Engineer: The target is a DUF3291 domain-containing protein: MNKFHLAQVNIAKMLGSFNDPVMKPFFDNVERMNAIADSSPGFVWRLKDEDKEEATHLFKEDNLIINLSVWESPKDLFNYTYHSGHIEVFKRKKEWFSKLKMLHMAFWYIPEHTKPSIKEAHNRLMYINAYGETPYAFNFKNIFSAEDALDYKPITQ

The starting nanobody, numbered sequentially along its chain, is: QVQLQESGGGLVQAGGSLRLSCVASGRTISDNVMVWFRQAPGKERKFVAAIFGKNIFFAESVKGRFTISRDNAKNTVHLQMNSLKPEDTAVYYCHSADDDFEDVYWGKGTQVTVSS

Predicted starting complex, target first:
């Protein structure tokens, strides 16, 4: 059996378009946050050139940011989340993003050397919104192992 | 809405111990990610320790000296700090986030000063 990695998605709806001056401080921080992620222990991959048309179509939302990344483990993702400049983003989140009425983050396991798609990420987000944390889609509140995911039989939709 | 209140800071000699507490009100924290950060003068805020579910993580600089626990009955997270060093001097902040980081909460901080 091949090793598994952890895929992570989160979505956020901007208060303004990409070029709106209100968003500038957020985008000034994105490059630094991405550089920190790229050099973090356990980092595998992140979506760099998202297909905004696909994301808009799938999520039915304009001004949506989708963050999609792969990590060797939930611990590695946690260390990045709390050892990096993410505190700056969390402090100022409401300056840039509106509150969505759904769960915005999901984690799941993928075989190593594979990459998740935006379509797969959307499916995992819909699943955690419908069923809560399961080995198919979870978050930091309830972390499962790769073995849990192998033993789990998702409800087909 | 959640309010976080830290306590237990103070002045202590190097080698000493302190026990910090973070009490949450307005919401149960038993299922939340609970994190301690610290900020030394003129420095950025840095991760210290976290507890979420069955998982506990520490910054390398405090591993083996600090422990973290929670008391769900009192809606409280504790940071036990042993073998304190002058470089542990900082304001210590309690942080909590809900399931998908939609809402994040910070305490006002408690000062820890370690004299040589």
């Amino acid at each position: 059996m091949n090793k598994f990695h952890l895929a992570q998605v989160n979505i956020a709806k901007m208060l303004g378009s990409f070029n709106d001056p209100v968003m500038k401080p957020f985008f000034d921080n994105v490059e630094r946050m991405n550089a920190i992620a790229d050099s973090s222990p356990g980092f595998v991959w992140r979506l760099k050139d998202e297909d905004k048309e696909e994301a808009t179509h799938l999520f039915k939302e304009d001004n949506l940011i989708i963050n999609l990344s792969v990590w060797e483990s939930p611990k590695d993702l946690f260390n990045y989340t709390y050892h990096s400049g993410h505190i700056e983003v969390f402090k100022r989140k409401k300056e840039w993003f509106s509150k969505l009425k759904m769960l915005h983050m999901a984690f799941w396991y993928i075989p190593e050397h594979t990459k998740p798609s935006i379509k797969e990420a959307h499916n995992r987000l819909m699943y955690i919104n419908a069923y809560g944390e399961t080995p198919y889609a979870f978050n930091f509140k309830n972390i499962f192992s790769a073995e849990d995911a192998l033993d789990y039989k998702p409800i087909t939709q | 809405q959640v309010q976080l209140q830290e306590s237990g800071g103070g002045l202590v000699q190097a080698g000493g111990s302190l026990r910090l507490s973070c009490v949450a009100s307005g919401r149960t924290i038993s299922d939340n990610v609970m994190v301690w950060f610290r900020q030394a003068p003129g420095k950025e805020r840095k991760f210290v320790a976290a507890i979420f579910g069955k998982n506990i993580f520490f910054a390398e600089s405090v591993k083996g000296r600090f422990t973290i626990s929670r008391d769900n009955a009192k809606n409280t997270v504790h940071l036990q700090m042993n073998s304190l060093k002058p470089e542990d001097t900082a304001v210590y902040y309690c942080h909590s986030a809900d399931d998908d980081f939609e809402d994040v909460y910070w305490g006002k901080g408690t000062q820890v000063t370690v004299s040589s």

Analyst: Every structure and binding outcome here is a computed prediction, not a measurement.

Engineer: Following N55L in CDR2, how does the binder compare with the starting design?

Analyst: It is predicted to bind worse. N55 only grazes the target's I143, and the leucine variant has no reliable pose, so the contacts don't explain the loss. The starting design remains the incumbent.

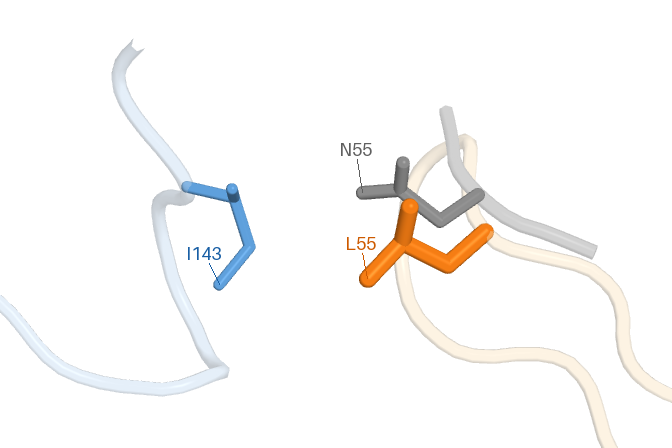
N55L beside target I143, with the old side chain in gray, the new one in orange and the target in blue. The close-ups each come from a single predicted structure, whose polar contacts are dashed; some don't hold up in repeat predictions, and the text doesn't count them.

Engineer: I'm planning to introduce F52Y in CDR2. What happens to binding?

Analyst: Predicted binding stays put. F52 rests against the target's F78, F140 and I143, whereas tyrosine lies against F140 and K141. Meanwhile, binder N55 settles onto target I143, and binder D31 forms a salt bridge with target K141. Keeping an aromatic ring seems to allow an even trade, and the mutation is not carried forward.

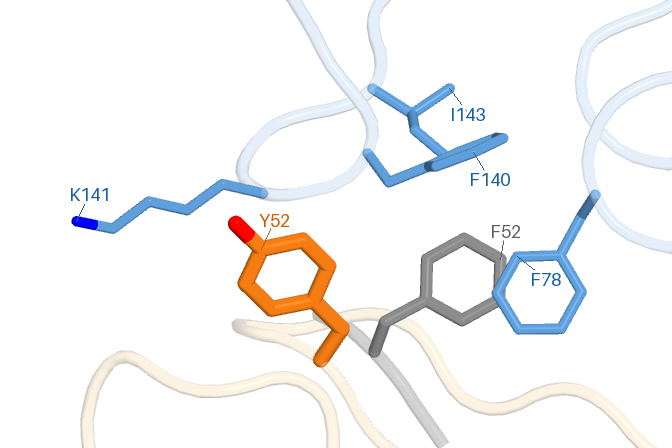
F52Y with target F78, F140, K141 and I143.

Engineer: Does F101K in CDR3 improve binding, or is it a liability?

Analyst: It's a predicted liability. F101 nestles among the target's T81, Y82, F90, M105 and F140, and makes a backbone hydrogen bond to K93. The variant can't be placed with confidence, but burying a charge in that largely hydrophobic patch is probably costly. F101 stays.

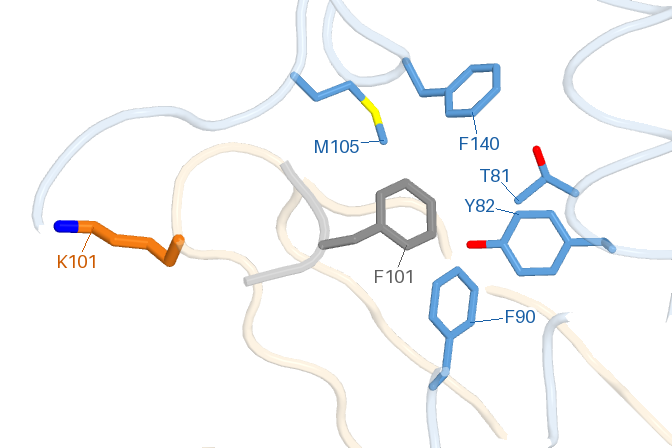
F101K, laid onto the earlier design's pose, with target T81, Y82, F90, M105 and F140.

Engineer: Should I prioritize N55R when choosing which binders to make?

Analyst: No, deprioritize it; predicted binding falls. No trustworthy pose shows what replaces the light touch on target I143. Since both leucine and arginine lose, this position may prefer a small polar residue, or the loop shape that asparagine allows.

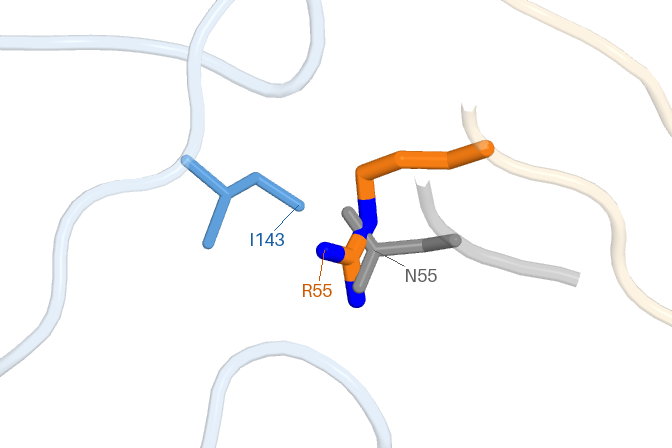
N55R beside target I143.

Engineer: True or false: the D103E variant would outperform the incumbent.

Analyst: False, the two are predicted to tie. In CDR3, D103 forms a salt bridge with the target's K99. The longer glutamate reaches both K94 and K99, and binder N55 closes onto target I143. Exposed charge pairs compete with water, which may be why they add little. D103 is retained.

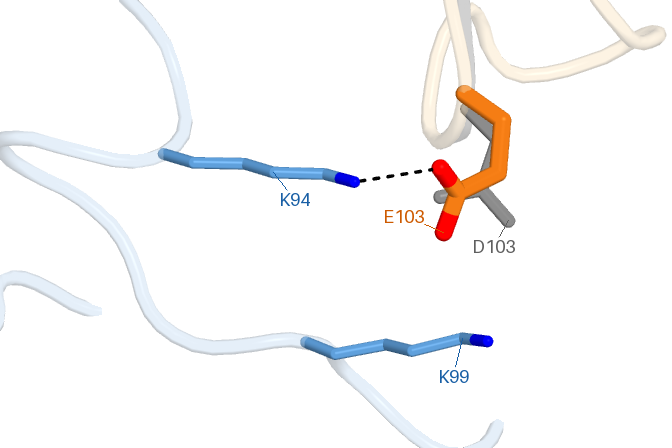
D103E with target K94 and K99.

Engineer: Is complex formation favoured or disfavoured by G53A?

Analyst: Neither; modelled formation is unaffected. Glycine and alanine at this CDR2 position both just brush the target's K141, although binder E44 gains contact with target S84. The methyl group apparently has little to do, and the incumbent stands.

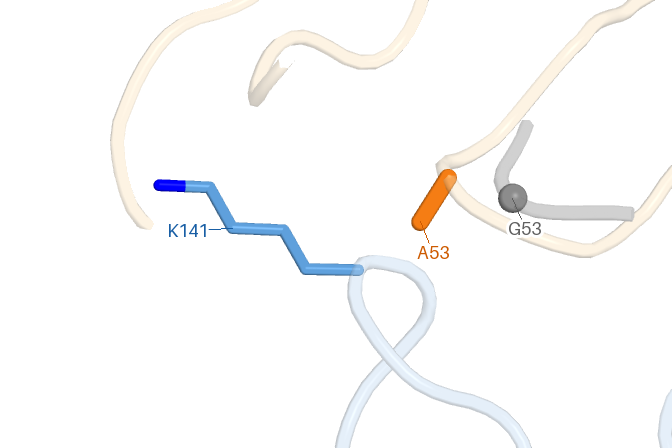
G53A beside target K141.

Engineer: Following V35W in CDR1, how does the binder compare with the incumbent?

Analyst: It is predicted to bind far worse. V35 sits against the ring of the target's Y82, and no dependable pose emerges with tryptophan. So large a side chain plausibly overfills the space and holds the surfaces apart. The mutation is dropped.

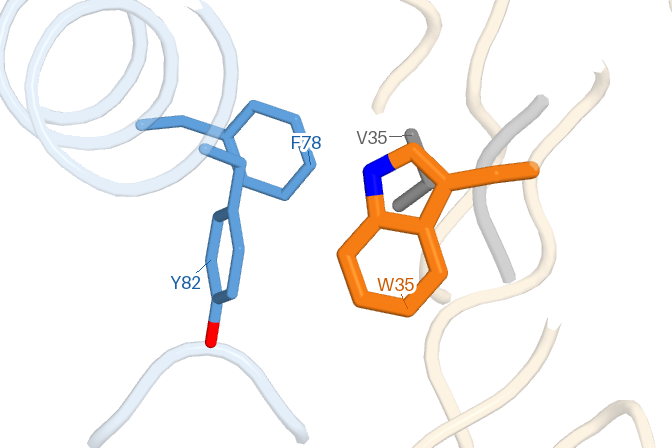
V35W with target F78 and Y82.

Engineer: If I introduce V35N instead, what happens to binding?

Analyst: Predicted binding decreases, and the pose is again uncertain. Asparagine is close to valine in size, but its polar amide is probably a poor partner for target Y82. Together, the two variants suggest this position needs to be both compact and nonpolar, so V35 stays.

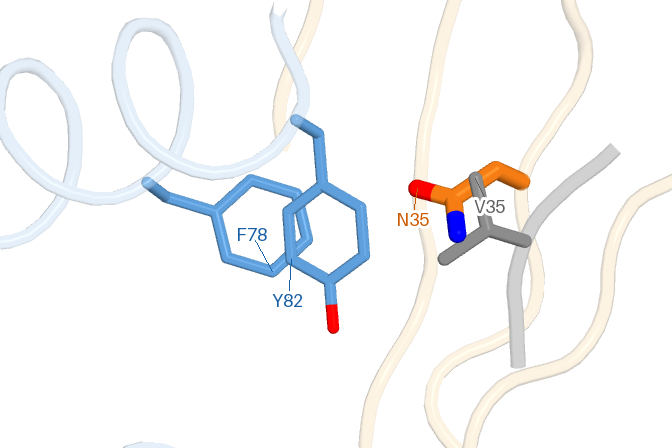
V35N with target F78 and Y82.

Engineer: Does E102W in CDR3 improve binding, or is it a liability?

Analyst: It improves predicted binding. E102 forms a salt bridge with the target's K93, leans on K99 and hydrogen-bonds to H104. Tryptophan gives up those side-chain bonds to spread across the target's K93, K94, F97, S98 and K99, with a backbone hydrogen bond to K93. Lysines have long hydrocarbon stems, so this positively charged stretch may suit a broad ring better than an opposite charge. Elsewhere, binder N55 meets target I143, and binder R45 no longer sits near the like charge of target K91. This variant becomes the incumbent.

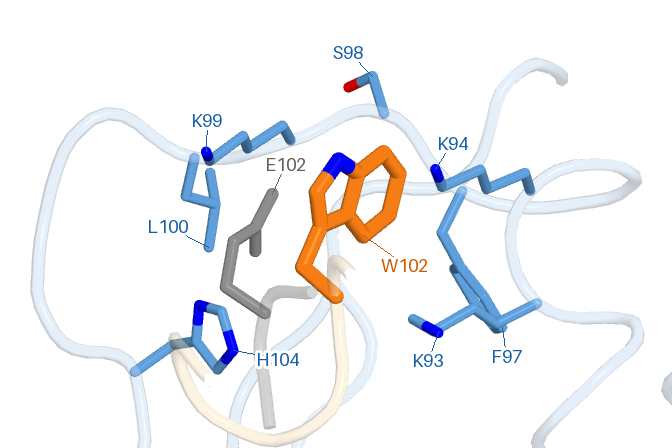
E102W with target K93, K94, F97, S98, K99, L100 and H104.

Engineer: Should I prioritize adding D99E, also in CDR3?

Analyst: Yes, prioritize it; predicted binding rises. D99 pairs with the target's K141 in the starting design but has no steady partner in the incumbent. Glutamate recovers that salt bridge, lies against the target's L103 and N139, and hydrogen-bonds to N139. Its extra reach seems to outweigh approaching the negative charge of target E133. Binder D31 and F52 also engage target K141, while binder V33 loses target Y82 and binder F52 loses target F78. The incumbent now carries E102W and D99E.

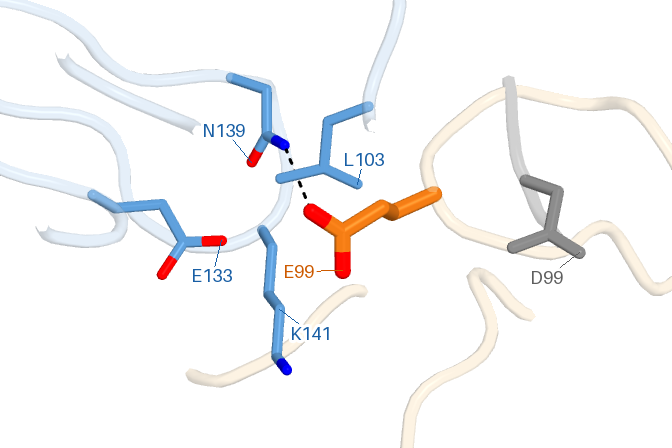
D99E, with the old binder laid onto the new pose, near target L103, E133, N139 and K141.

Engineer: True or false: adding F101Y would outperform the incumbent.

Analyst: True, it is predicted to outperform it. Phenylalanine contacts the target's T81, Y82, F90, M105 and F140, while tyrosine shifts to I87 and F90. The backbone hydrogen bond to target K93 passes to binder D100, which lets go of target L103 and its backbone bond to H104. Binder R45 gains a backbone hydrogen bond to target S84, and binder V33 regains target Y82 as binder H95 leaves it. The hydroxyl has no evident partner, so the gain may come from this wider resettling. F101Y joins the incumbent.

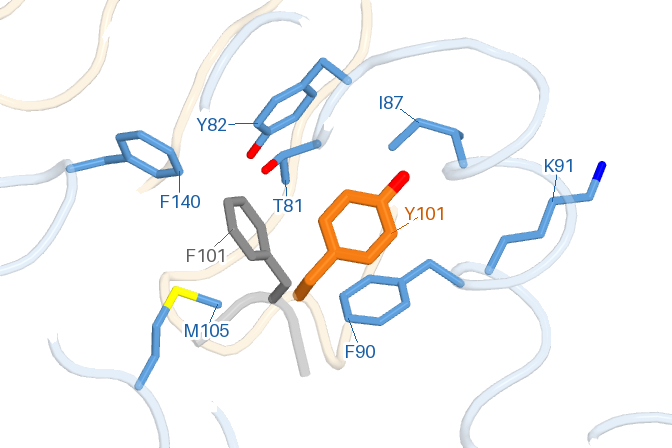
F101Y with target T81, Y82, I87, F90, K91, M105 and F140.

Engineer: Is complex formation favoured or disfavoured by F52N?

Analyst: Strongly disfavoured, in the prediction. F52 presses against the target's F140 and K141. Asparagine still touches K141 and hydrogen-bonds to the backbone of F140, but the ring packing is gone. Binder N55 also loses its hydrogen bonds to the backbone of target F140 and K141, and binder V33 leaves target Y82. New contact between binder E99 and target K141 doesn't compensate. The ring probably both covers hydrophobic surface and positions CDR2, so F52 stays.

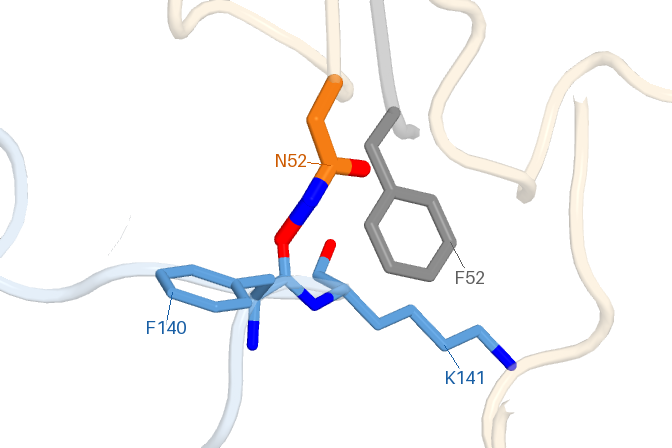
F52N with target F140 and K141.

Engineer: Following K54R in CDR2, how does the binder compare with the incumbent?

Analyst: It is expected to bind comparably. Lysine skims the target's K141, and arginine skims K141 and N142. Swapping one positive side chain for another at the rim seems to matter little, and the incumbent is unchanged.

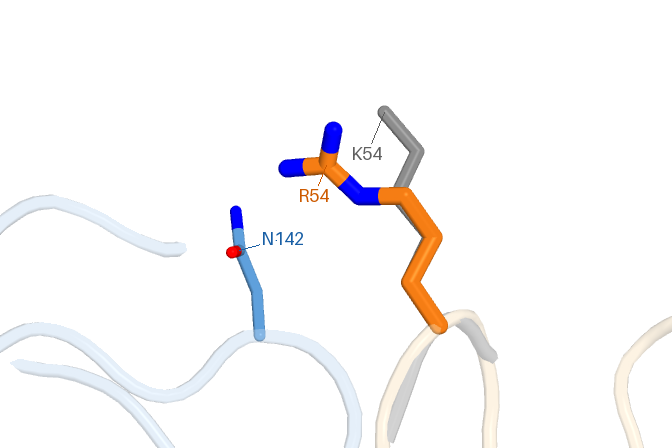
K54R beside target N142.

Engineer: I'm planning to introduce Y101V. What happens to binding?

Analyst: Predicted binding decreases sharply. Tyrosine spans the target's I87 and F90, while valine keeps F90 but loses I87. Valine takes over the backbone hydrogen bond to target K93 from binder D100, which regains its backbone bond to target H104. Binder R45 loses its bond to target S84 and again approaches the positive charge of K91. Given the lysine result too, this position appears to need an aromatic ring. Y101 stays.

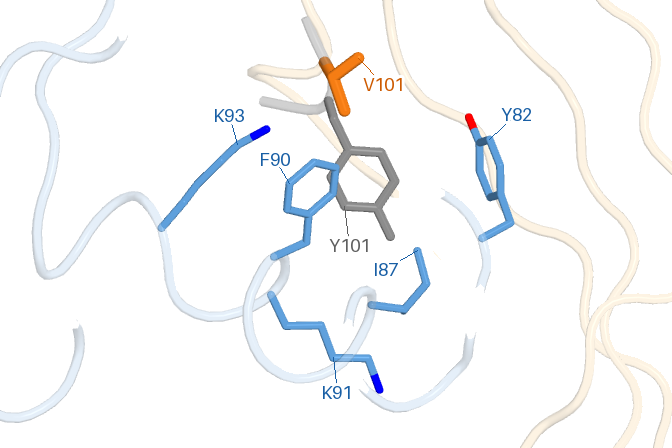
Y101V with target Y82, I87, F90, K91 and K93.

Engineer: Does V104Q in CDR3 improve binding, or is it a liability?

Analyst: Neither; it's predicted to be neutral. Valine has no lasting contact with the target, while glutamine hydrogen-bonds to the backbone of target F90. That bond may only repay the cost of stripping water from the amide. The mutation is not kept.

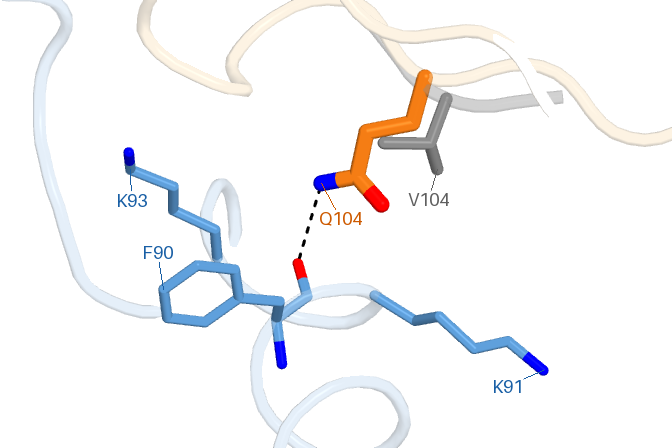
V104Q with target F90, K91 and K93.

Engineer: Which design is best overall?

Analyst: The one carrying D99E, F101Y and E102W, which has a confidently modelled interface and is predicted to bind far better than the start: QVQLQESGGGLVQAGGSLRLSCVASGRTISDNVMVWFRQAPGKERKFVAAIFGKNIFFAESVKGRFTISRDNAKNTVHLQMNSLKPEDTAVYYCHSADEDYWDVYWGKGTQVTVSS

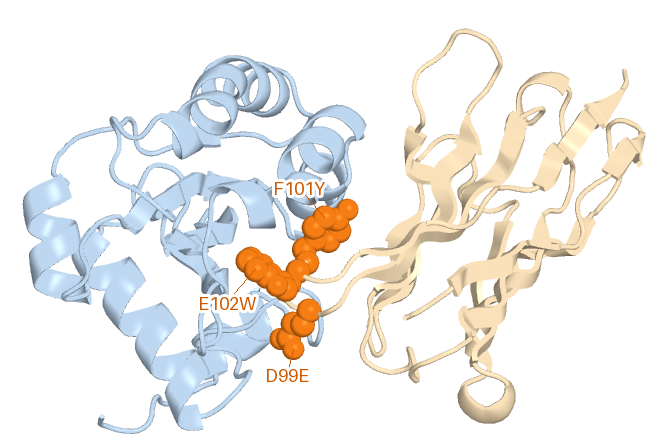
The whole final complex, with the target in pale blue, the binder in pale orange and the side chains that differ from the start as orange spheres.

Engineer: What does this target want from a binder?

Analyst: The predictions favour aromatic side chains in CDR3: tyrosine at 101 against the target's I87 and F90, and tryptophan at 102 across the target's F97 and neighbouring lysines. They also favour glutamate at 99, long enough to hydrogen-bond to target N139, while either acid serves at 103.

On the target's helix, Y82 is covered by binder V33, V35 and F37, and F78 by binder F47, A50 and F57. Of these, only position 35 is varied, and it appears to need a small nonpolar side chain. In CDR2, the predictions favour a ring at 52 against target F140, and asparagine at 55 to bond with the nearby target backbone.

They argue against bulk or polarity at 35, leucine or arginine at 55, and removing the ring at 52 or 101. Conservative changes at 53 and 54, or an added hydrogen bond from 104, bring no predicted gain.